Editing a nanobody against a bacterial tetratricopeptide repeat protein

The starting design was a 122-residue nanobody set against a largely helical surface of its target, a bacterial tetratricopeptide repeat protein. All structures and binding effects here were computed, not measured.

Target sequence: MDPEDLADEYVRKADTLAAAKRYEEALGVYDMAVGVYPDCTEAWTGKGNVLRLQGKRREALECVESALEIGLSPVAETLRDILVDELRREGVIR

Starting nanobody, numbered sequentially along the chain: QVQLQESGGGLVQAGGSLRLSCAVSGSIFSFNIVGWYRQAPGKQREFVASINSGGSILYRDSVKGRFTISRDNAKNTVYLQMNSLKPEDTAVYYCNALRLSEGGGGGFEDYWGQGTQVTVSS

Here is the predicted structure of the unmutated complex.
């Protein structure tokens, strides 16, 4: 199977786990996706969003930056905006 | 229940212009990202343009300077003004809206219109 196609299958599985709030399992499957295809933007943004839902905002930003290094990603740009907003609302940054 | 409806597609000569509209049921403010994708026969769907709730705009490099995305929040409508059209722009254009789930189970809520055909003849 083509690595990109395999990564897409992993992303779909991880998305399902995340929707069920099985966050640690979802993170593991997103890691499998980037392991077979490191340029899988959707794996990085999916991982970043799960980390955000867990409150791990620093780690989420690292995933978002990895997605942005791959290329144009409206989702990654928007996740970054949301993470900054969430940090500001909690008084961590101004 | 969210519905996106595109209009404004059609046949146009190269160098011409078209304006696509996407009517969003409910409030457009409920979405983090609204935008446009396109798909030509036998090709994968590709990103064209987006505008997020903070006003940040992104364009695919090949349309930058020719296409302009905008929204009218009072009308819950997203627009794509397409100028200097080329045969390579021929595709079905899809409106897309995306909402990140808050506090709940996972992921993104991703919504698509049915598409509108744009055909650019030489």

The binder's Ile33 (CDR1), Phe47 (framework), Ser50 and Leu58 (both CDR2) gathered around target Pro74, while its Asn52 hydrogen-bonded to target Thr78 and Asp81. From CDR3, Leu100 rested against target Ile82, Phe108 covered target Val75 and Leu79, and the Gly104 backbone bonded to target Tyr23. Each candidate was built on and compared with the baseline, the best design up to that point.

1. Leu58Lys/Gly104Glu/Gly107Lys sharply decreased predicted affinity and was discarded. Leu58 had lain against target Leu72, Pro74 and Glu77, and the two CDR3 glycines had met target Tyr23 and, faintly, Asn49. The candidate could not be placed reliably on the target, and none of the three new charges could be blamed individually.

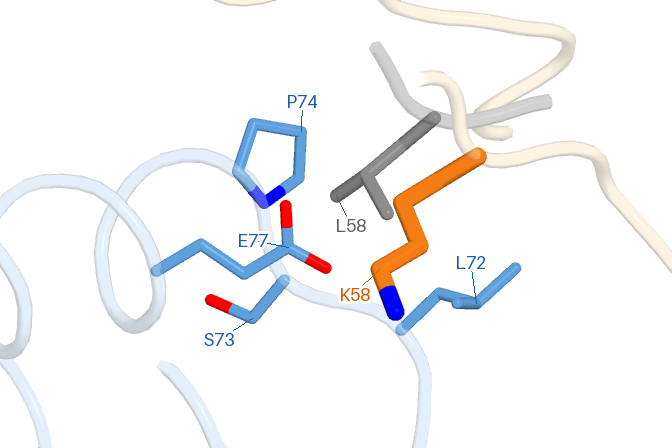
Leu58Lys beside target Leu72, Ser73, Pro74 and Glu77, with the old side chain gray, the new one orange and target residues blue. Each close-up shows one of several predicted models, with close polar atoms joined by dashes; the text counts only contacts that most of the models share.

2. Asn52Asp/Leu58Val/Leu100Gly/Gly107Arg gave a large predicted loss and was dropped. No dependable pose emerged. Aspartate may have been repelled by target Asp81, a former hydrogen-bond partner, while shortening both leucines probably cost nonpolar contact near target Pro74 and Ile82.

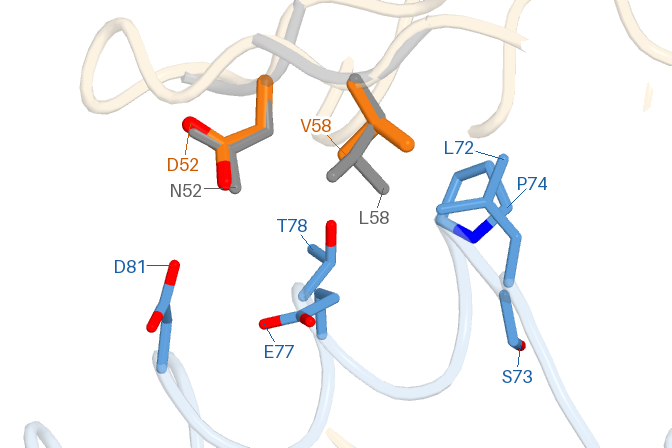
Leu58Val and Asn52Asp laid onto the earlier pose, near target Leu72, Pro74, Glu77, Thr78 and Asp81.

3. Asn32Tyr, in CDR1, was predicted to weaken binding and was not kept. Asparagine had only grazed target Thr78 and Ile82, whereas tyrosine settled against both. The contacts did not explain the loss, a reminder that touching more surface need not help.

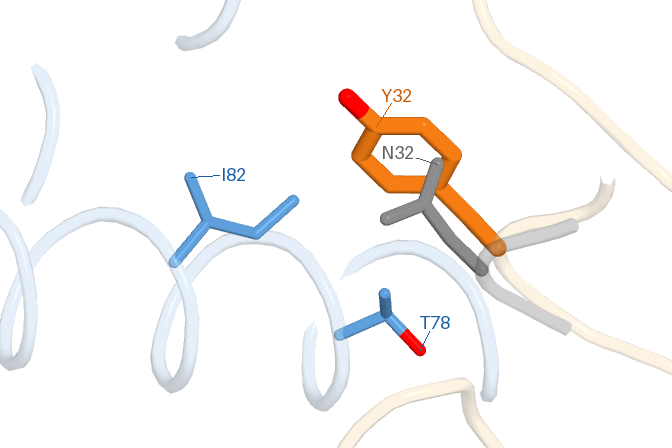
Asn32Tyr beside target Thr78 and Ile82.

4. Leu58Arg was expected to be a much weaker binder, so leucine stayed. This edit alone left the nanobody without a reliable pose. A long, charged side chain probably suited the nonpolar patch at target Leu72 and Pro74 poorly, even with the target's oppositely charged Glu77 nearby.

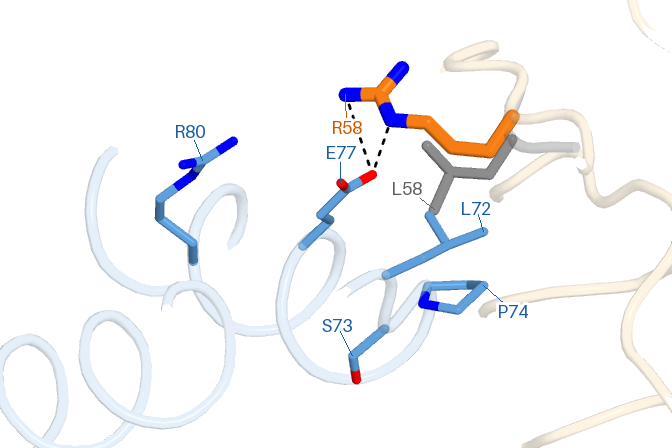
Leu58Arg with target Leu72, Pro74, Glu77 and Arg80.

5. Ser101Gly, in CDR3, increased predicted affinity and became the baseline. Serine had made no lasting contact, but the glycine backbone hydrogen-bonded to target Arg52, and binder Leu100 gained backbone bonds to target Asn49 and Arg52. The pose shifted, giving up contacts that included the bond from binder Asn52 to target Asp81. Glycine's flexibility may have let the loop turn its backbone toward these polar partners.

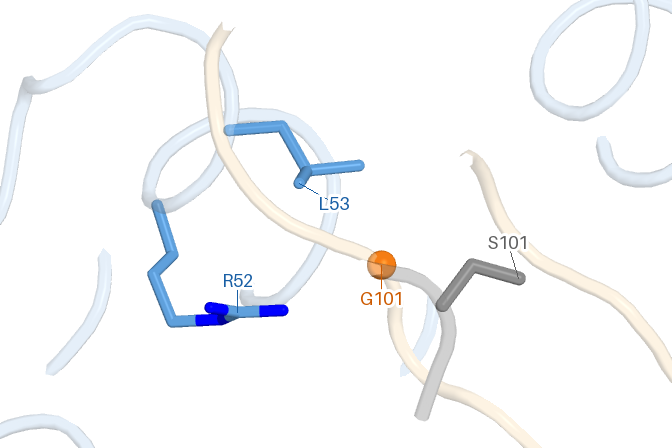
Ser101Gly near target Arg52 and Leu53.

6. Tyr59Phe/Leu98Val/Gly106Lys/Gly107Tyr brought a predicted gain, and all four edits were carried forward. Gly107 had merely brushed target Lys21. Tyrosine lay against target Ala18, Ala19, Asn49, Val50 and Leu53 and hydrogen-bonded to target Tyr30, a setting suited to a ring with a polar tip. Binder Asn52 also regained its bond to target Asp81. The other edited residues made little or no contact, though this candidate could not separate their contributions.

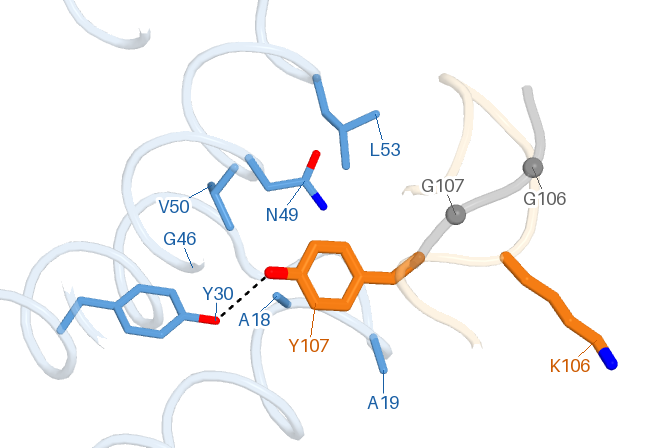
Gly107Tyr and Gly106Lys with target Ala18, Ala19, Tyr30, Asn49, Val50 and Leu53.

7. With Tyr107Leu, predicted affinity decreased and the baseline stood. Leucine still reached target Ala18, Val50 and Leu53, and its backbone bonded to target Asn49, but it lost the target's Ala19 and Tyr30. Binder Leu100 also released target Arg52. Hydrophobicity alone apparently could not replace the ring and hydroxyl.

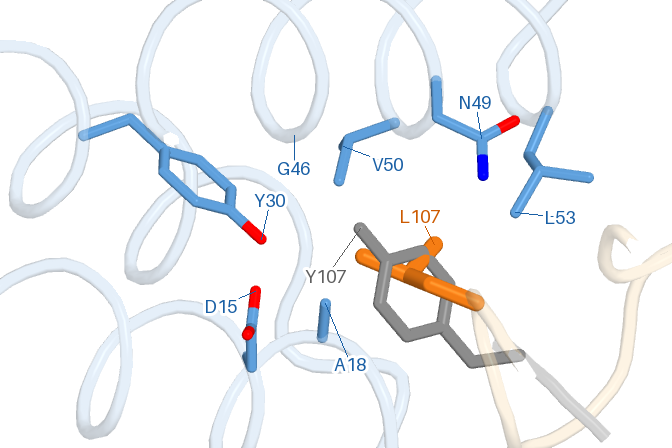
Tyr107Leu among target Ala18, Tyr30, Asn49, Val50 and Leu53.

8. Phe59Tyr/Val98Phe/Tyr107Leu was expected to be a weaker binder and was set aside. Phe98 added contact with target Val75, but Leu107 held only target Ala18, and binder residues 100 and 101 lost their backbone bonds. The added ring seemingly could not offset a loosened CDR3.

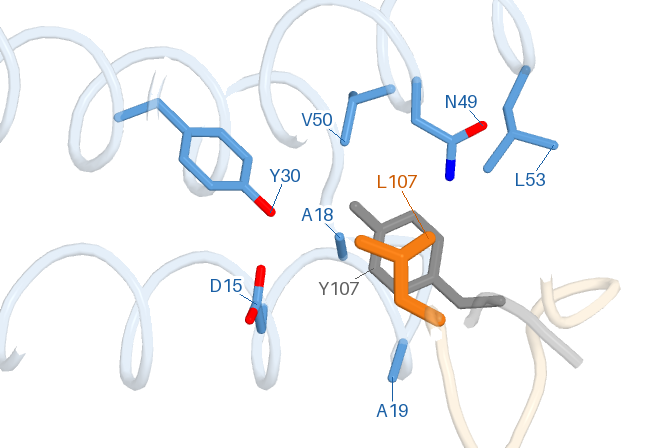
Tyr107Leu near target Ala18, Ala19, Tyr30 and Val50.

9. Ser56Arg/Leu58Val/Phe59Tyr/Gly101Asp was predicted to weaken binding greatly and was rejected. In CDR2, Arg56 replaced serine's hydrogen bond to target Asp81 with a salt bridge, but approached the like charge of target Arg80. Val58 kept only glancing contacts, and Asp101 lost the backbone bond to target Arg52. Together these costs may have outweighed the new ion pair.

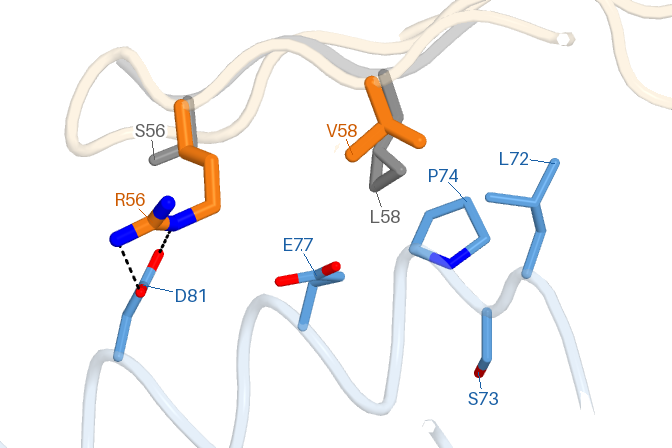
Leu58Val and Ser56Arg with target Leu72, Pro74, Glu77 and Asp81.

10. Tyr107Lys produced a large predicted loss, and tyrosine was retained. Lysine made no stable contact where the ring had made many, and binder Leu58 slipped from target Glu77. The largely nonpolar site probably offered little compensation for taking a charge out of water.

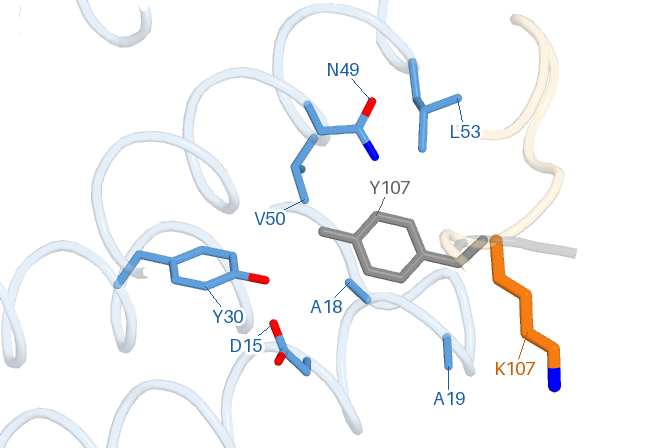
Tyr107Lys beside target Asp15, Ala18, Tyr30, Val50 and Leu53.

11. Val98Phe left predicted affinity about the same and was not adopted. Unlike valine, phenylalanine reached target Val75. Binder Tyr107 traded its bond to target Tyr30 for bonds to target Asn49 and the Val50 backbone, while binder Leu100 lost its backbone bonds. The gains and losses may have cancelled.

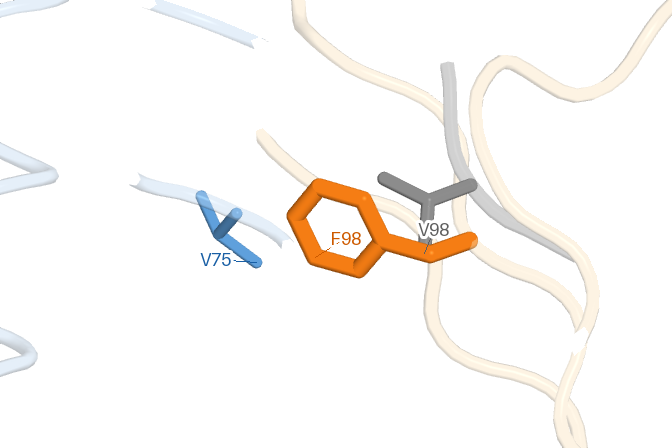
Val98Phe next to target Val75.

12. Gly101Ser/Glu102Arg/Gly103Arg/Tyr107Val decreased predicted affinity steeply and went no further. Binder residues 101 to 103 made no persistent contact, and the backbone bonds to target Arg52 vanished. Val107 met target Ala18 and Asn49 but covered much less than tyrosine had, so two parts of the CDR3 interface suffered together.

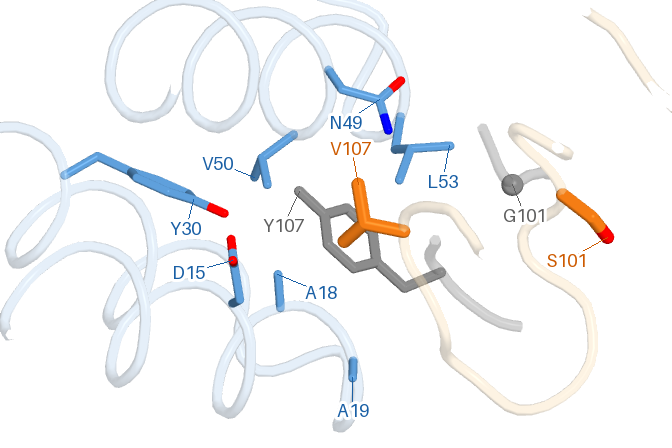
Tyr107Val and Gly101Ser with target Ala18, Tyr30, Asn49 and Leu53.

13. Ser56Thr made no appreciable difference to predicted binding, leaving the baseline in place. Both side chains carry a hydroxyl, and both hydrogen-bonded to target Asp81. The extra methyl group appeared to be simply tolerated.

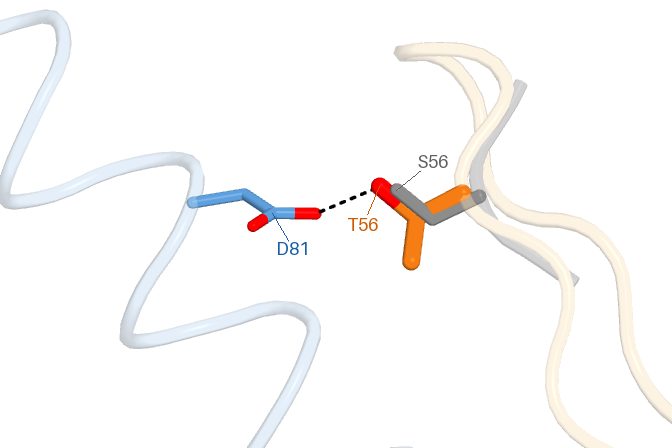
Ser56Thr next to target Asp81.

14. Asn32Ser/Ile33Leu/Leu100Tyr/Gly105Phe was expected to be a far weaker binder and was discarded. Tyr100 spread over target Val75, Thr78, Leu79 and Ile82, but CDR3 lost its backbone bonds to target Lys21, Asn49 and Arg52. Leu33 also lacked isoleucine's contact with target Thr78. The bulky rings may have pulled CDR3 out of position.

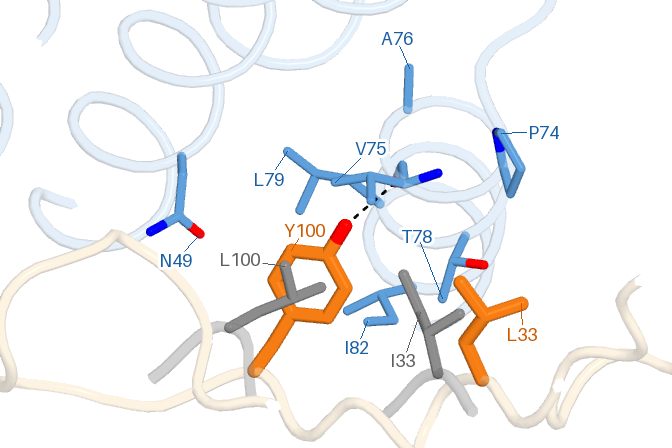
Leu100Tyr and Ile33Leu with target Pro74, Val75, Thr78, Leu79 and Ile82.

15. Ser50Val/Glu102Met/Tyr107Ser led to a large predicted loss and was dropped. The binder's new valine sat more fully against target Pro74, but neither Met102 nor Ser107 held any steady contact. Losing the tyrosine plausibly contributed, given the single edits at that position.

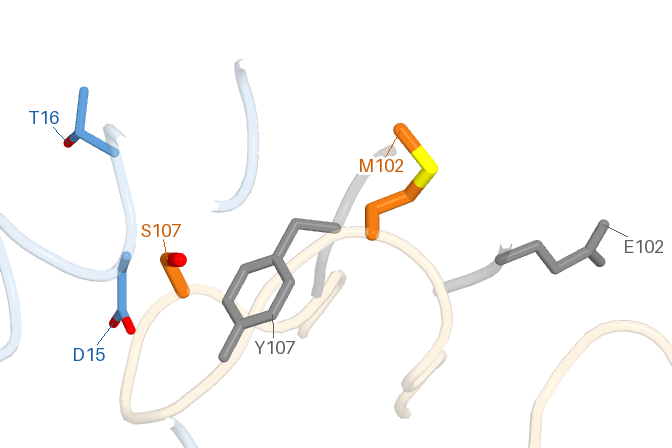
Tyr107Ser and Glu102Met near target Asp15 and Thr16, with the old binder laid onto the new pose.

16. For Ser56Tyr/Leu58Tyr/Leu100Phe, predicted affinity fell far below the baseline, which was kept. The replaced residues had engaged target Asp81, the Leu72 patch and Leu79, respectively. Three rings may have crowded these sites, but there was no trustworthy pose to confirm it.

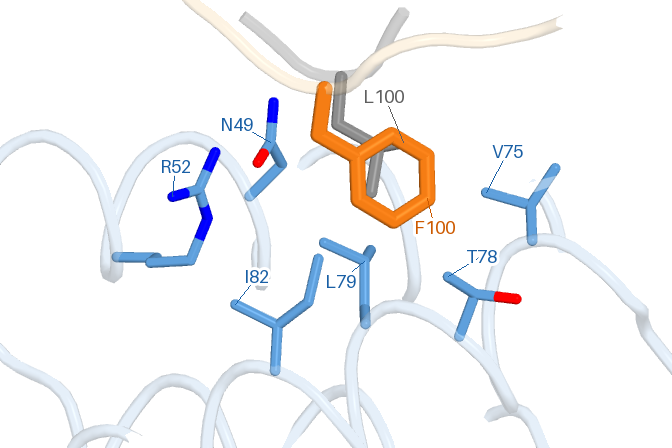
Leu100Phe near target Asn49, Arg52, Thr78 and Leu79.

17. Ser50Val/Ser56Tyr/Phe59Trp/Gly104Glu was predicted to weaken binding severely and was rejected. Ser56 had bonded to target Asp81, while the others had only skimmed target Pro74, Leu72 and Lys21. Every edit added bulk, but the binder's placement was too uncertain to reveal a cause.

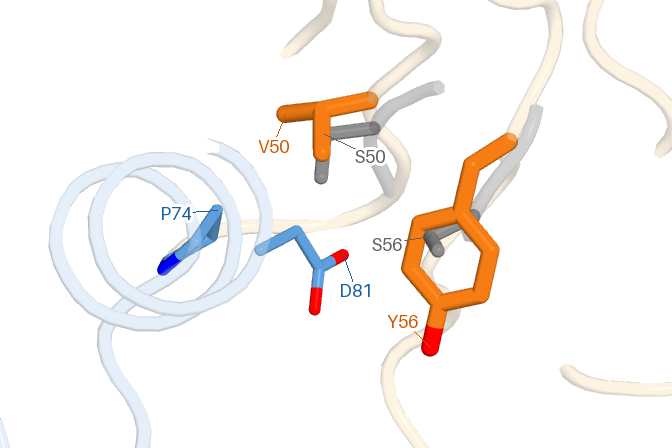
Ser56Tyr and Ser50Val with target Pro74 and Asp81.

18. Phe29Leu/Gly54Ala/Ser56Thr was predicted to strengthen binding and became the baseline. In CDR2, Ala54 rested against target Asp81 where glycine had made no steady contact, and Thr56 preserved the hydrogen bond to that residue. Binder position 29 remained off the interface. Since Ser56Thr alone had been neutral, alanine's added methyl was a plausible contributor, though it was never tested separately.

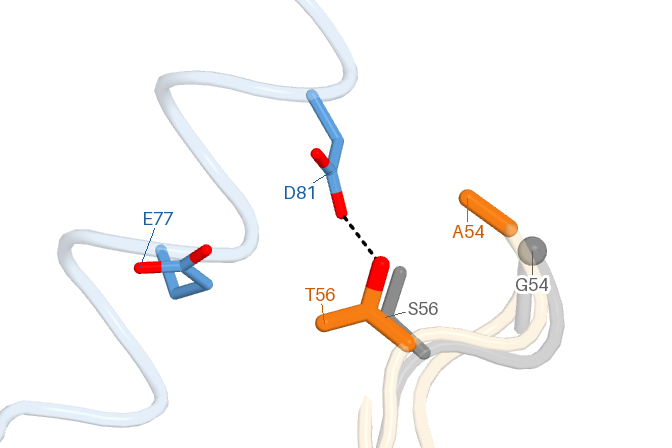
Ser56Thr and Gly54Ala beside target Glu77 and Asp81.

Candidate 18 was the best design overall and was expected to be a far stronger binder than the start. It carried Phe29Leu/Gly54Ala/Ser56Thr/Tyr59Phe/Leu98Val/Ser101Gly/Gly106Lys/Gly107Tyr, and its interface was predicted with confidence.

Final sequence: QVQLQESGGGLVQAGGSLRLSCAVSGSILSFNIVGWYRQAPGKQREFVASINSAGTILFRDSVKGRFTISRDNAKNTVYLQMNSLKPEDTAVYYCNAVRLGEGGGKYFEDYWGQGTQVTVSS

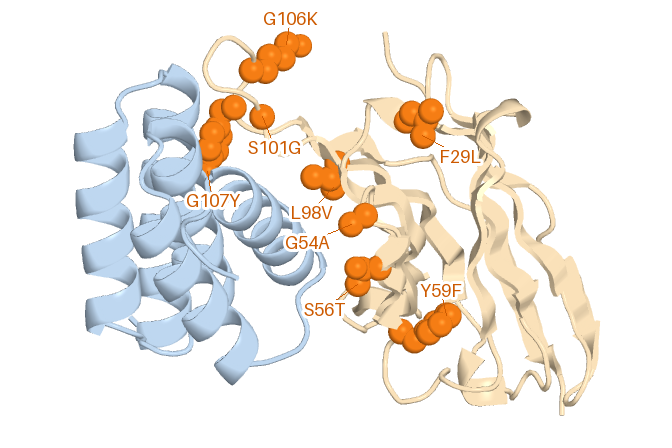
The final complex, with the target pale blue, the binder pale orange and side chains that differ from the start as orange spheres.

Against this target, the predictions favored tyrosine at binder position 107, lying against target Ala18, Ala19, Val50 and Leu53 and bonding to target Tyr30. They also favored glycine at 101, in a CDR3 that made hydrogen bonds through its backbone: Leu100 to target Asn49 and Arg52, Gly101 to target Arg52, and Gly105 to target Lys21.

Around target Pro74, the favored designs kept a mostly nonpolar cluster of binder Ile33, Phe47, Ser50 and Leu58, although only Leu58 was edited alone. Around target Asp81, the best design used compact binder residues, with Asn52 and Thr56 supplying hydrogen bonds and Ala54 close contact.

The predictions argued against positive charge at binder positions 58 and 107, smaller side chains at 107, and tyrosine at 32. Bulky residues at 56 and 100 also fared poorly, though only in combinations. Added contact did not reliably raise predicted affinity, particularly when the CDR3 backbone bonds were lost in exchange.